# Side-chain swaps in a nanobody against a DUF3427 protein

The target was a DUF3427 domain-containing protein from Methanogenium, possibly a single domain of it.

Target sequence: MNTSESLNLFSLYSRNDLKKLFQIEDATINNGIFKPKGHSSVWLFVTKNKTLDRTNYYDDLSDRKLTFEGQTAGRTDGMILDHEEDGNEIILFYREKRDEHPKYAFKYCGRFQYVSHSRDKPKRFDLHAMDLGVSDS

Starting nanobody, numbered sequentially along the chain: QVQLQESGGGLVQPGGSLRLSCIASGRTDSTFLFGWFRQVPGKERTFVSGIERDSDSTYYVNSVKGRFTISRDRAKNTVYLQMNSLKPEDTAVYYCAAVGRNLVTMYWGQGTQVTVSS

Every structure and outcome here reflects a computed view of the interface, and none was measured in a laboratory.

## The CDR loops around target L132 and F10

The first mutant carried L33->D in CDR1. When this swap was modeled, the complex with the target was stabilized. The binder's L33 had only grazed target L132, whereas D33 rested against it. The nanobody also shifted, bringing its Y59 onto target L9 and its R101 against the like-charged target R64, while its F32 left R64 and its V104 stopped packing against target E96 and K107. Aspartate is an unusual partner for leucine, so the benefit may have come from the new seating as a whole. This became the best design so far, and D33 was carried forward.

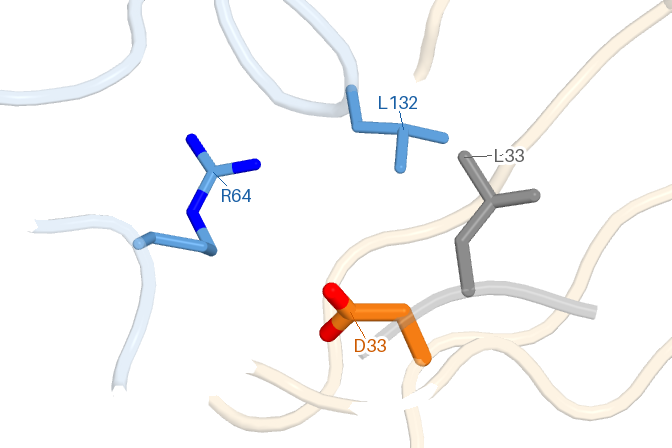
L33->D near target R64 and L132, with the old side chain in gray, the new one in orange and target residues in blue. Only one of the repeated predictions is pictured each time, with dashes for its possible hydrogen bonds; the text counts only contacts that most of the models share.

After F34->I, S57->N and N102->R, the predicted interface was plausibly far less stable. The original residues had made only glancing contact: binder F34 with target L132, S57 with target V134, and N102 with target L61, S62, D63 and E96. The mutant could not be placed reliably on the target, and such light contacts did not explain so large a loss.

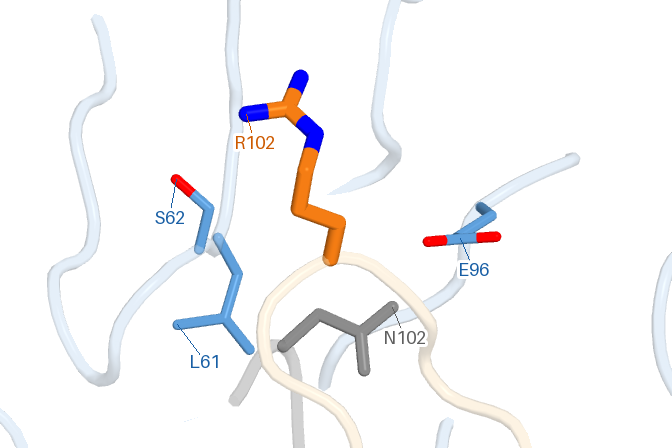
N102->R, with the mutant laid onto the earlier design's pose beside target L61, S62 and E96.

Against the best design so far, D33->R, Y59->W and N102->Q gave much weaker predicted binding. No dependable arrangement of the complex emerged. Arginine reversed the binder's charge beside target L132, tryptophan enlarged the ring that had lain against target L9 and D131, and glutamine lengthened a lightly engaged CDR3 side chain. Any of these could have contributed.

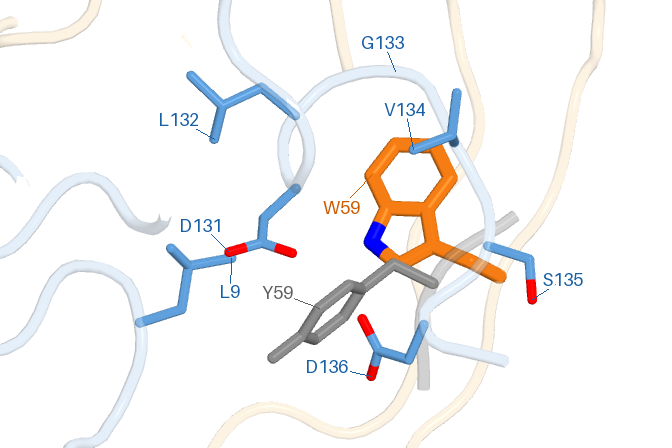
Y59->W beside target L9 and the loop from D131 to D136.

The mutant with V99->T and L103->F was predicted to be a far worse binder than the best design so far. Both CDR3 positions had made hydrophobic contacts, V99 with target L132 and L103 with target F10, L61 and C109. Threonine keeps valine's shape but replaces a methyl with a hydroxyl, which may have been costly beside a leucine. With the mutant's placement uncertain, neither swap could be blamed alone.

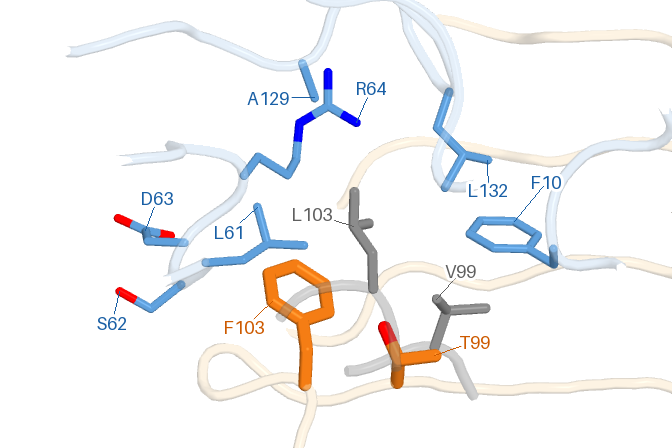
L103->F and V99->T, overlaid on the earlier design's pose near target F10, L61, A129 and L132.

Y59->I with L103->T likely made the nanobody a much looser binder in the prediction, and left its position unresolved. Binder Y59 had leaned on target L9 and D131, while L103 had occupied the hydrophobic patch around target F10. A small, polar threonine would be expected to fill that patch poorly, although this pair did not isolate its effect.

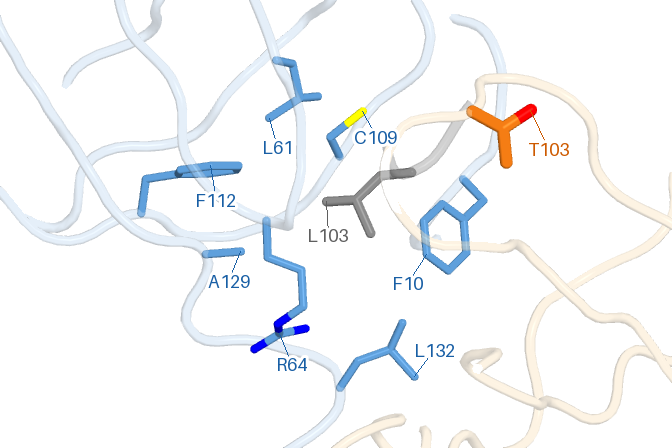
L103->T, superimposed on the earlier design's pose among target F10, L61, C109 and F112.

## CDR3 along target D63 and R64

When I51->R and R101->K were modeled, the complex was greatly destabilized. Binder R101 had formed backbone-to-backbone hydrogen bonds with target D63 and R64, plus a salt bridge to D63, while binder I51 had only brushed target L132. The mutant had no trustworthy bound structure. Lysine preserved the charge at 101, but position 51 usually faces into a nanobody's fold, so an arginine there may have disturbed CDR2.

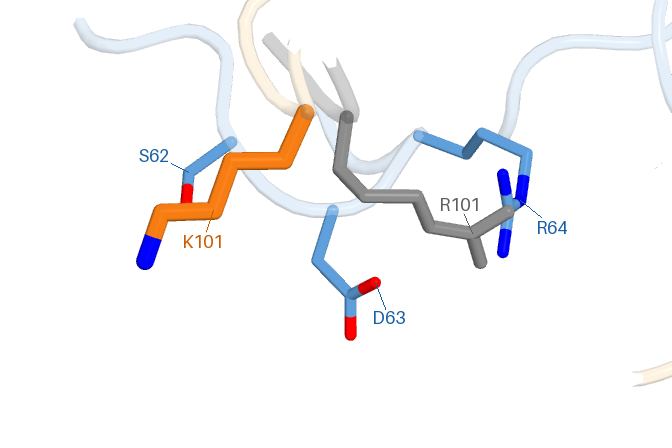
R101->K alongside target S62, D63 and R64.

The modeled interface after D33->M, R101->Y and L103->M was plausibly less stable. Binder M33 reached target F10 as well as L132, and M103 left target L61 but spread onto L9, F112, A129 and L132. Binder Y101 bonded through its backbone to target D63 and A129, without the salt bridge. As the nanobody moved, its Y59 came off target D131 and its V104 lost a backbone hydrogen bond to target K107. Broader hydrophobic contact apparently did not repay the rearrangement.

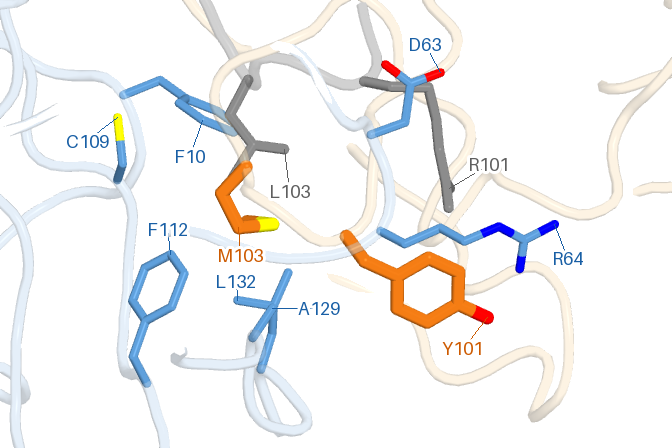
L103->M and R101->Y with target F10, D63, R64, C109 and A129.

Compared with the best design so far, D33->Y, G50->M and R101->N produced far weaker computed binding. Binder Y33 stayed on target L132, and N101 kept only the backbone bond to target D63. Where glycine had offered no side chain, binder M50 now pressed against target F10 and L132. The pose changed, and the binder's F47 and L103 both lost target F10, suggesting that methionine displaced existing packing to make its own.

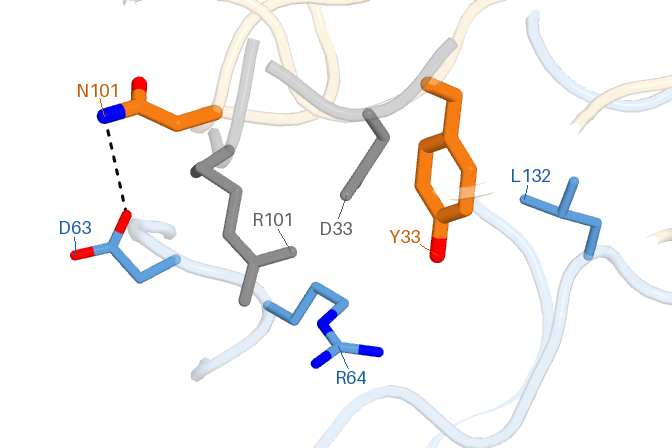
R101->N and D33->Y near target D63, R64 and L132.

The G50->N and R101->L mutant was modeled as a much worse binder than the best design so far. It found no well-defined place on the target, so the fate of the backbone bonds to target D63 and R64 could not be read. Like the previous mutant, it added a side chain at binder position 50, close to target L132. Space there may have been limited, though both mutants also changed position 101.

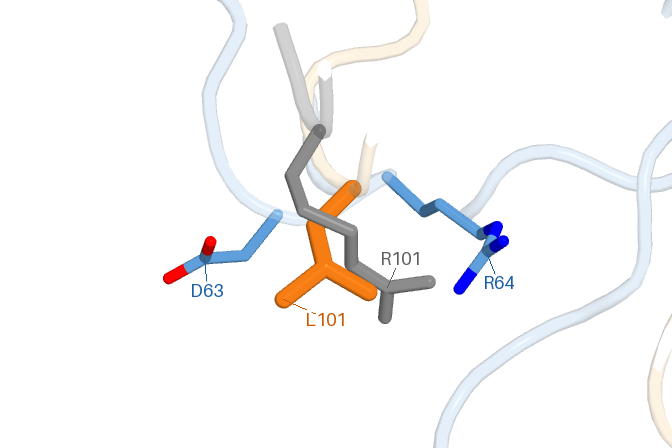
R101->L next to target D63 and R64.

Together, Y59->I, R101->V and L103->F likely made the nanobody a tighter binder, as modeled. Binder F103 kept leucine's contacts with target F10, L61 and C109, extended to R64 and A129, and made a backbone hydrogen bond to K107. Binder V101 retained the backbone bond to target D63, giving up the salt bridge but also removing a positive charge beside target R64. Binder I59 traded target L9 for L132 while staying on D131. In CDR2, D54 gained a salt bridge to target R64, although binder R53 also drew near that charge.

Fuller packing and better charge matching were reasonable explanations, but no swap could take sole credit. I59 and F103 had each appeared in a much poorer mutant, which showed how a combination can hide a usable residue. All three swaps were carried forward.

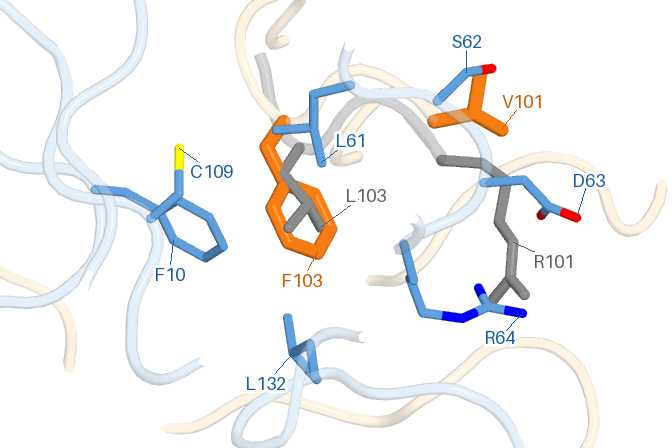
L103->F and R101->V among target F10, L61, D63, R64 and C109.

## CDR2 and the hydrophobic patch under CDR3

When R53->W and F103->L were modeled on this new background, the complex was destabilized. Binder R53 had formed a salt bridge with target D63, whereas W53 found no consistent partner, and the bridge from binder D54 to target R64 disappeared. Binder L103 still covered target F10, L61 and C109 and added F112, but lost R64, A129 and the bond to K107. Either site could have accounted for the decline.

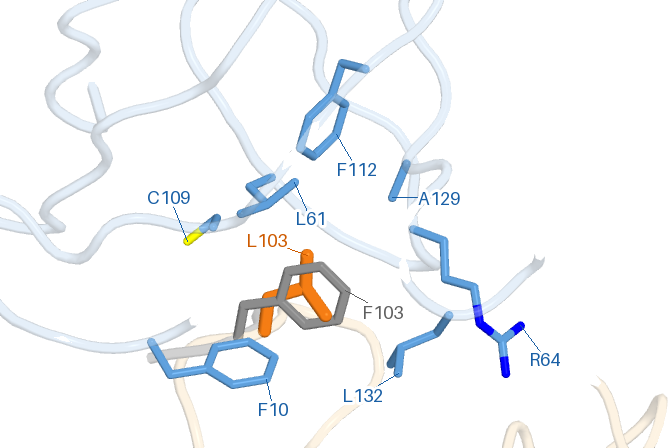
F103->L surrounded by target F10, L61, R64, C109, F112 and A129.

With N102->R, F103->Y and V104->P, the computed interface was plausibly much less stable. No convincing complex remained to inspect. Previously, binder N102 had hydrogen-bonded to target E96, F103 had filled the hydrophobic patch, and V104 had touched target Y94 while bonding through its backbone to K107. Proline restricts the backbone and removes its amide hydrogen, so it may have distorted this closely engaged stretch, but the neighboring swaps were also suspects.

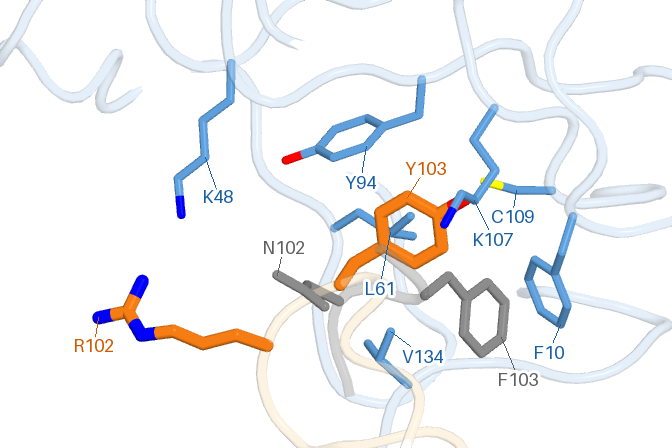
F103->Y and N102->R with target F10, L61, Y94, K107 and C109.

Relative to the best design so far, R53->Y, S55->R and I59->L gave much weaker predicted binding. Binder Y53 replaced the salt bridge to target D63 with a hydrogen bond and lay against R64. Binder R55 exchanged serine's hydrogen bond to target S135 for contact with V134, and L59 kept the same partners as isoleucine. Binder E52 even gained contacts with target L132 and G133, so the contacts did not readily explain the size of the drop.

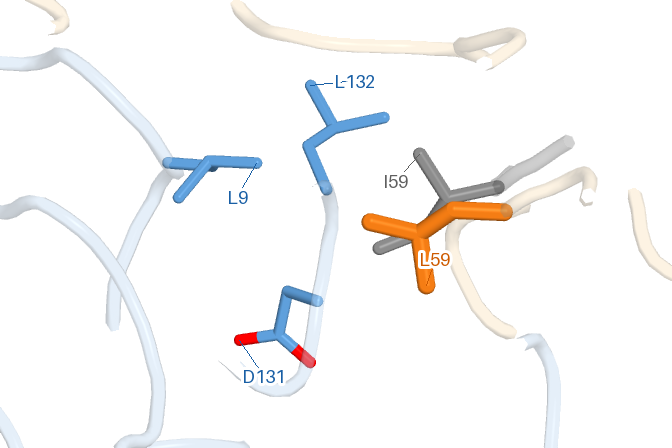
I59->L beside target L9, D131 and L132.

The mutant with R53->Y alone was predicted to be a far worse binder than the best design so far. Here tyrosine merely skimmed target R64, and the salt bridges from binder R53 to target D63 and from binder D54 to target R64 were both gone. Extra contacts by the binder's V101 and V104 did not compensate. This swap was therefore sufficient for a large loss, perhaps because a bulky ring unsettled CDR2 beside these charged residues.

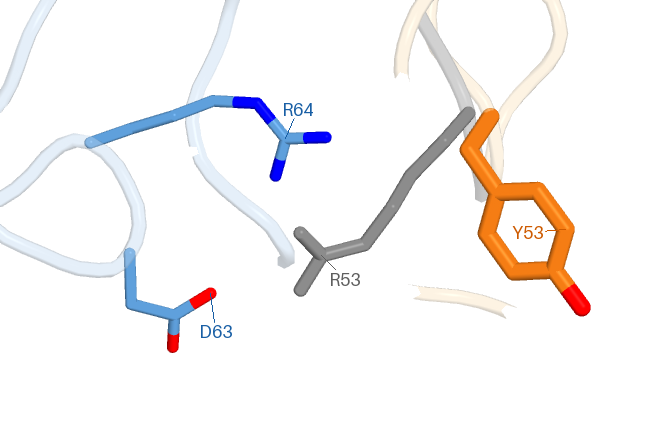
R53->Y near target D63 and R64.

On its own, F103->Y likely made the nanobody a much looser binder in the model. Tyrosine preserved all of phenylalanine's contacts and added a hydrogen bond to the backbone of target L132, so the contacts alone gave no reason for the result. The only chemical difference was a hydroxyl. One inference was that stripping water from this group and fitting it into a hydrophobic site cost more than the new bond returned.

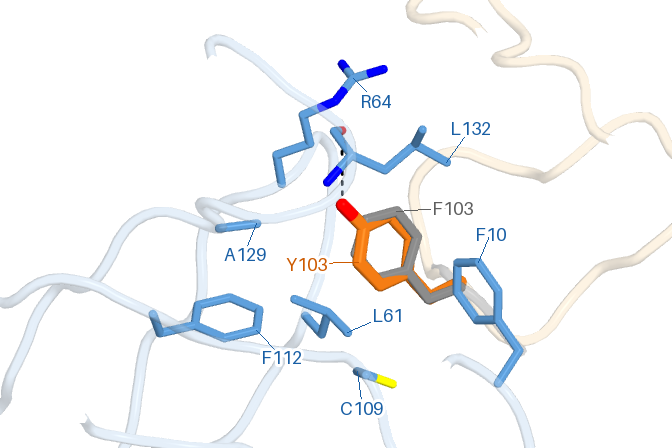
F103->Y among target F10, L61, C109, F112, A129 and L132.

## The polar rim at target R64, E96 and S135

When E52->Q, N102->F and M106->N were modeled, the complex was destabilized. Neutral Q52 on the binder still lay against target R64 but lost the salt bridge, bonding instead to the backbone of target D131. Binder F102 gave up target E96 for Y94, while position 106 remained marginal. The nanobody shifted, separating its F47 from target F10, breaking its D54 bridge to target R64 and undoing its V101 backbone bond to target D63. New hydrogen bonds to target G133 and S11 apparently could not replace those interactions.

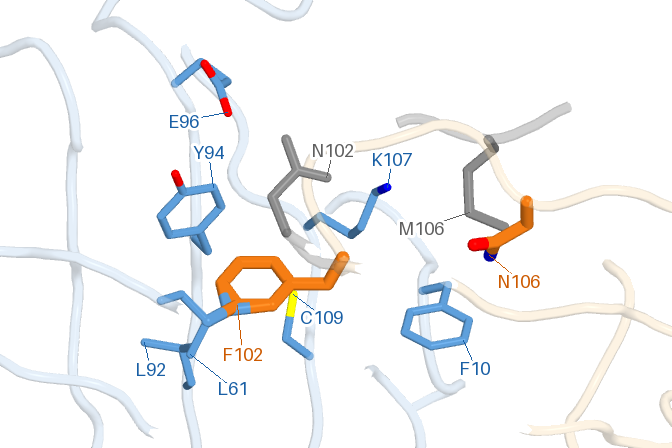
N102->F and M106->N near target F10, Y94, E96 and K107.

After R53->N and S55->T, the predicted interface was plausibly more stable. Binder N53 hardly touched target R64; it sacrificed the salt bridge to target D63 but removed a positive charge from beside R64. The bridge from binder D54 survived, unlike with R53->Y alone. Binder T55 packed against target S135, where serine had made a hydrogen bond. Binder V99 gained target L132 and V101 regained a backbone bond to target R64, though N102 lost its bond to target E96. Relieving repulsion without adding bulk may have helped, but the swaps were not tested separately. Both were kept.

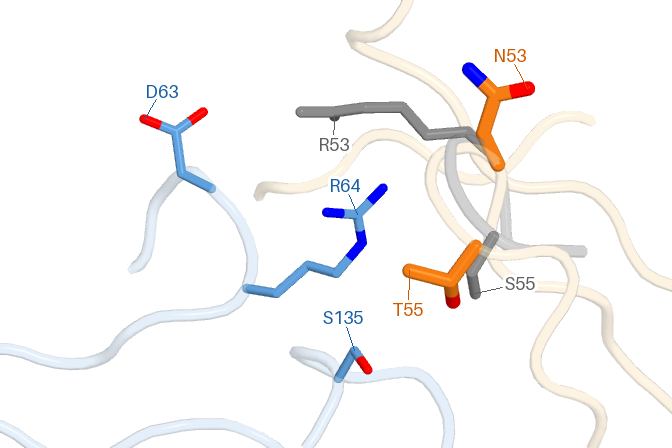
R53->N and S55->T with target D63, R64 and S135.

Set against the best design so far, V104->K gave far weaker modeled binding. Binder V104 had nestled against target Y94 and E96, with its backbone bonded to target K107. The lysine mutant could not be positioned with any certainty. Although target E96 offered an opposite charge, a long, positive side chain may have fitted poorly in valine's place or been repelled by target K107.

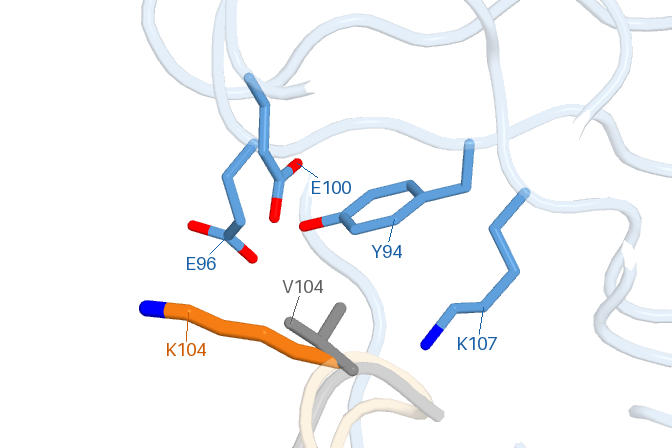
V104->K beside target Y94, E96, E100 and K107.

## The interface as a whole

The best design overall carried L33->D, R53->N, S55->T, Y59->I, R101->V and L103->F. It was predicted to bind far better than the starting nanobody, with a confidently modeled interface.

Final sequence: QVQLQESGGGLVQPGGSLRLSCIASGRTDSTFDFGWFRQVPGKERTFVSGIENDTDSTIYVNSVKGRFTISRDRAKNTVYLQMNSLKPEDTAVYYCAAVGVNFVTMYWGQGTQVTVSS

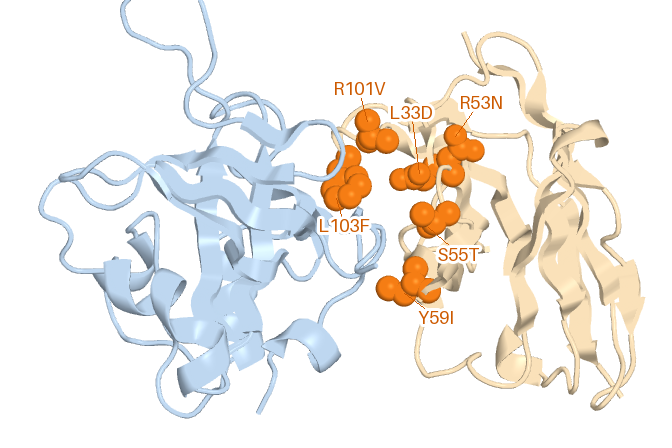
The whole final complex, with the target in pale blue, the binder in pale orange and side chains that differ from the start as orange spheres.

The predictions favored a hydrophobic center, with binder F103 against target F10, L61, C109, F112 and A129, and the binder's F37, F47 and V99 also gathered around target F10. Compact valines suited the flanking binder positions: V101 paired its backbone with target D63 and R64, and V104 met target Y94, E96 and K107.

Around target R64, the favored binder was acidic, with D33, E52 and D54 all forming salt bridges to it and neutral residues replacing the arginines at 53 and 101. Binder T55 and I59 supplied modest packing against target S135 and D131, although each arrived alongside other swaps.

The clearest things to avoid, each isolated by a single swap, were tyrosine at binder position 53 or 103 and lysine at 104. Combined swaps argued more tentatively against a side chain at 50, threonine at 99 or 103, and loss of the charge at 52. Overall, the predictions favored preserving the nonpolar center, the CDR3 backbone bonds and the charge pairing at target R64 over simply adding contacts.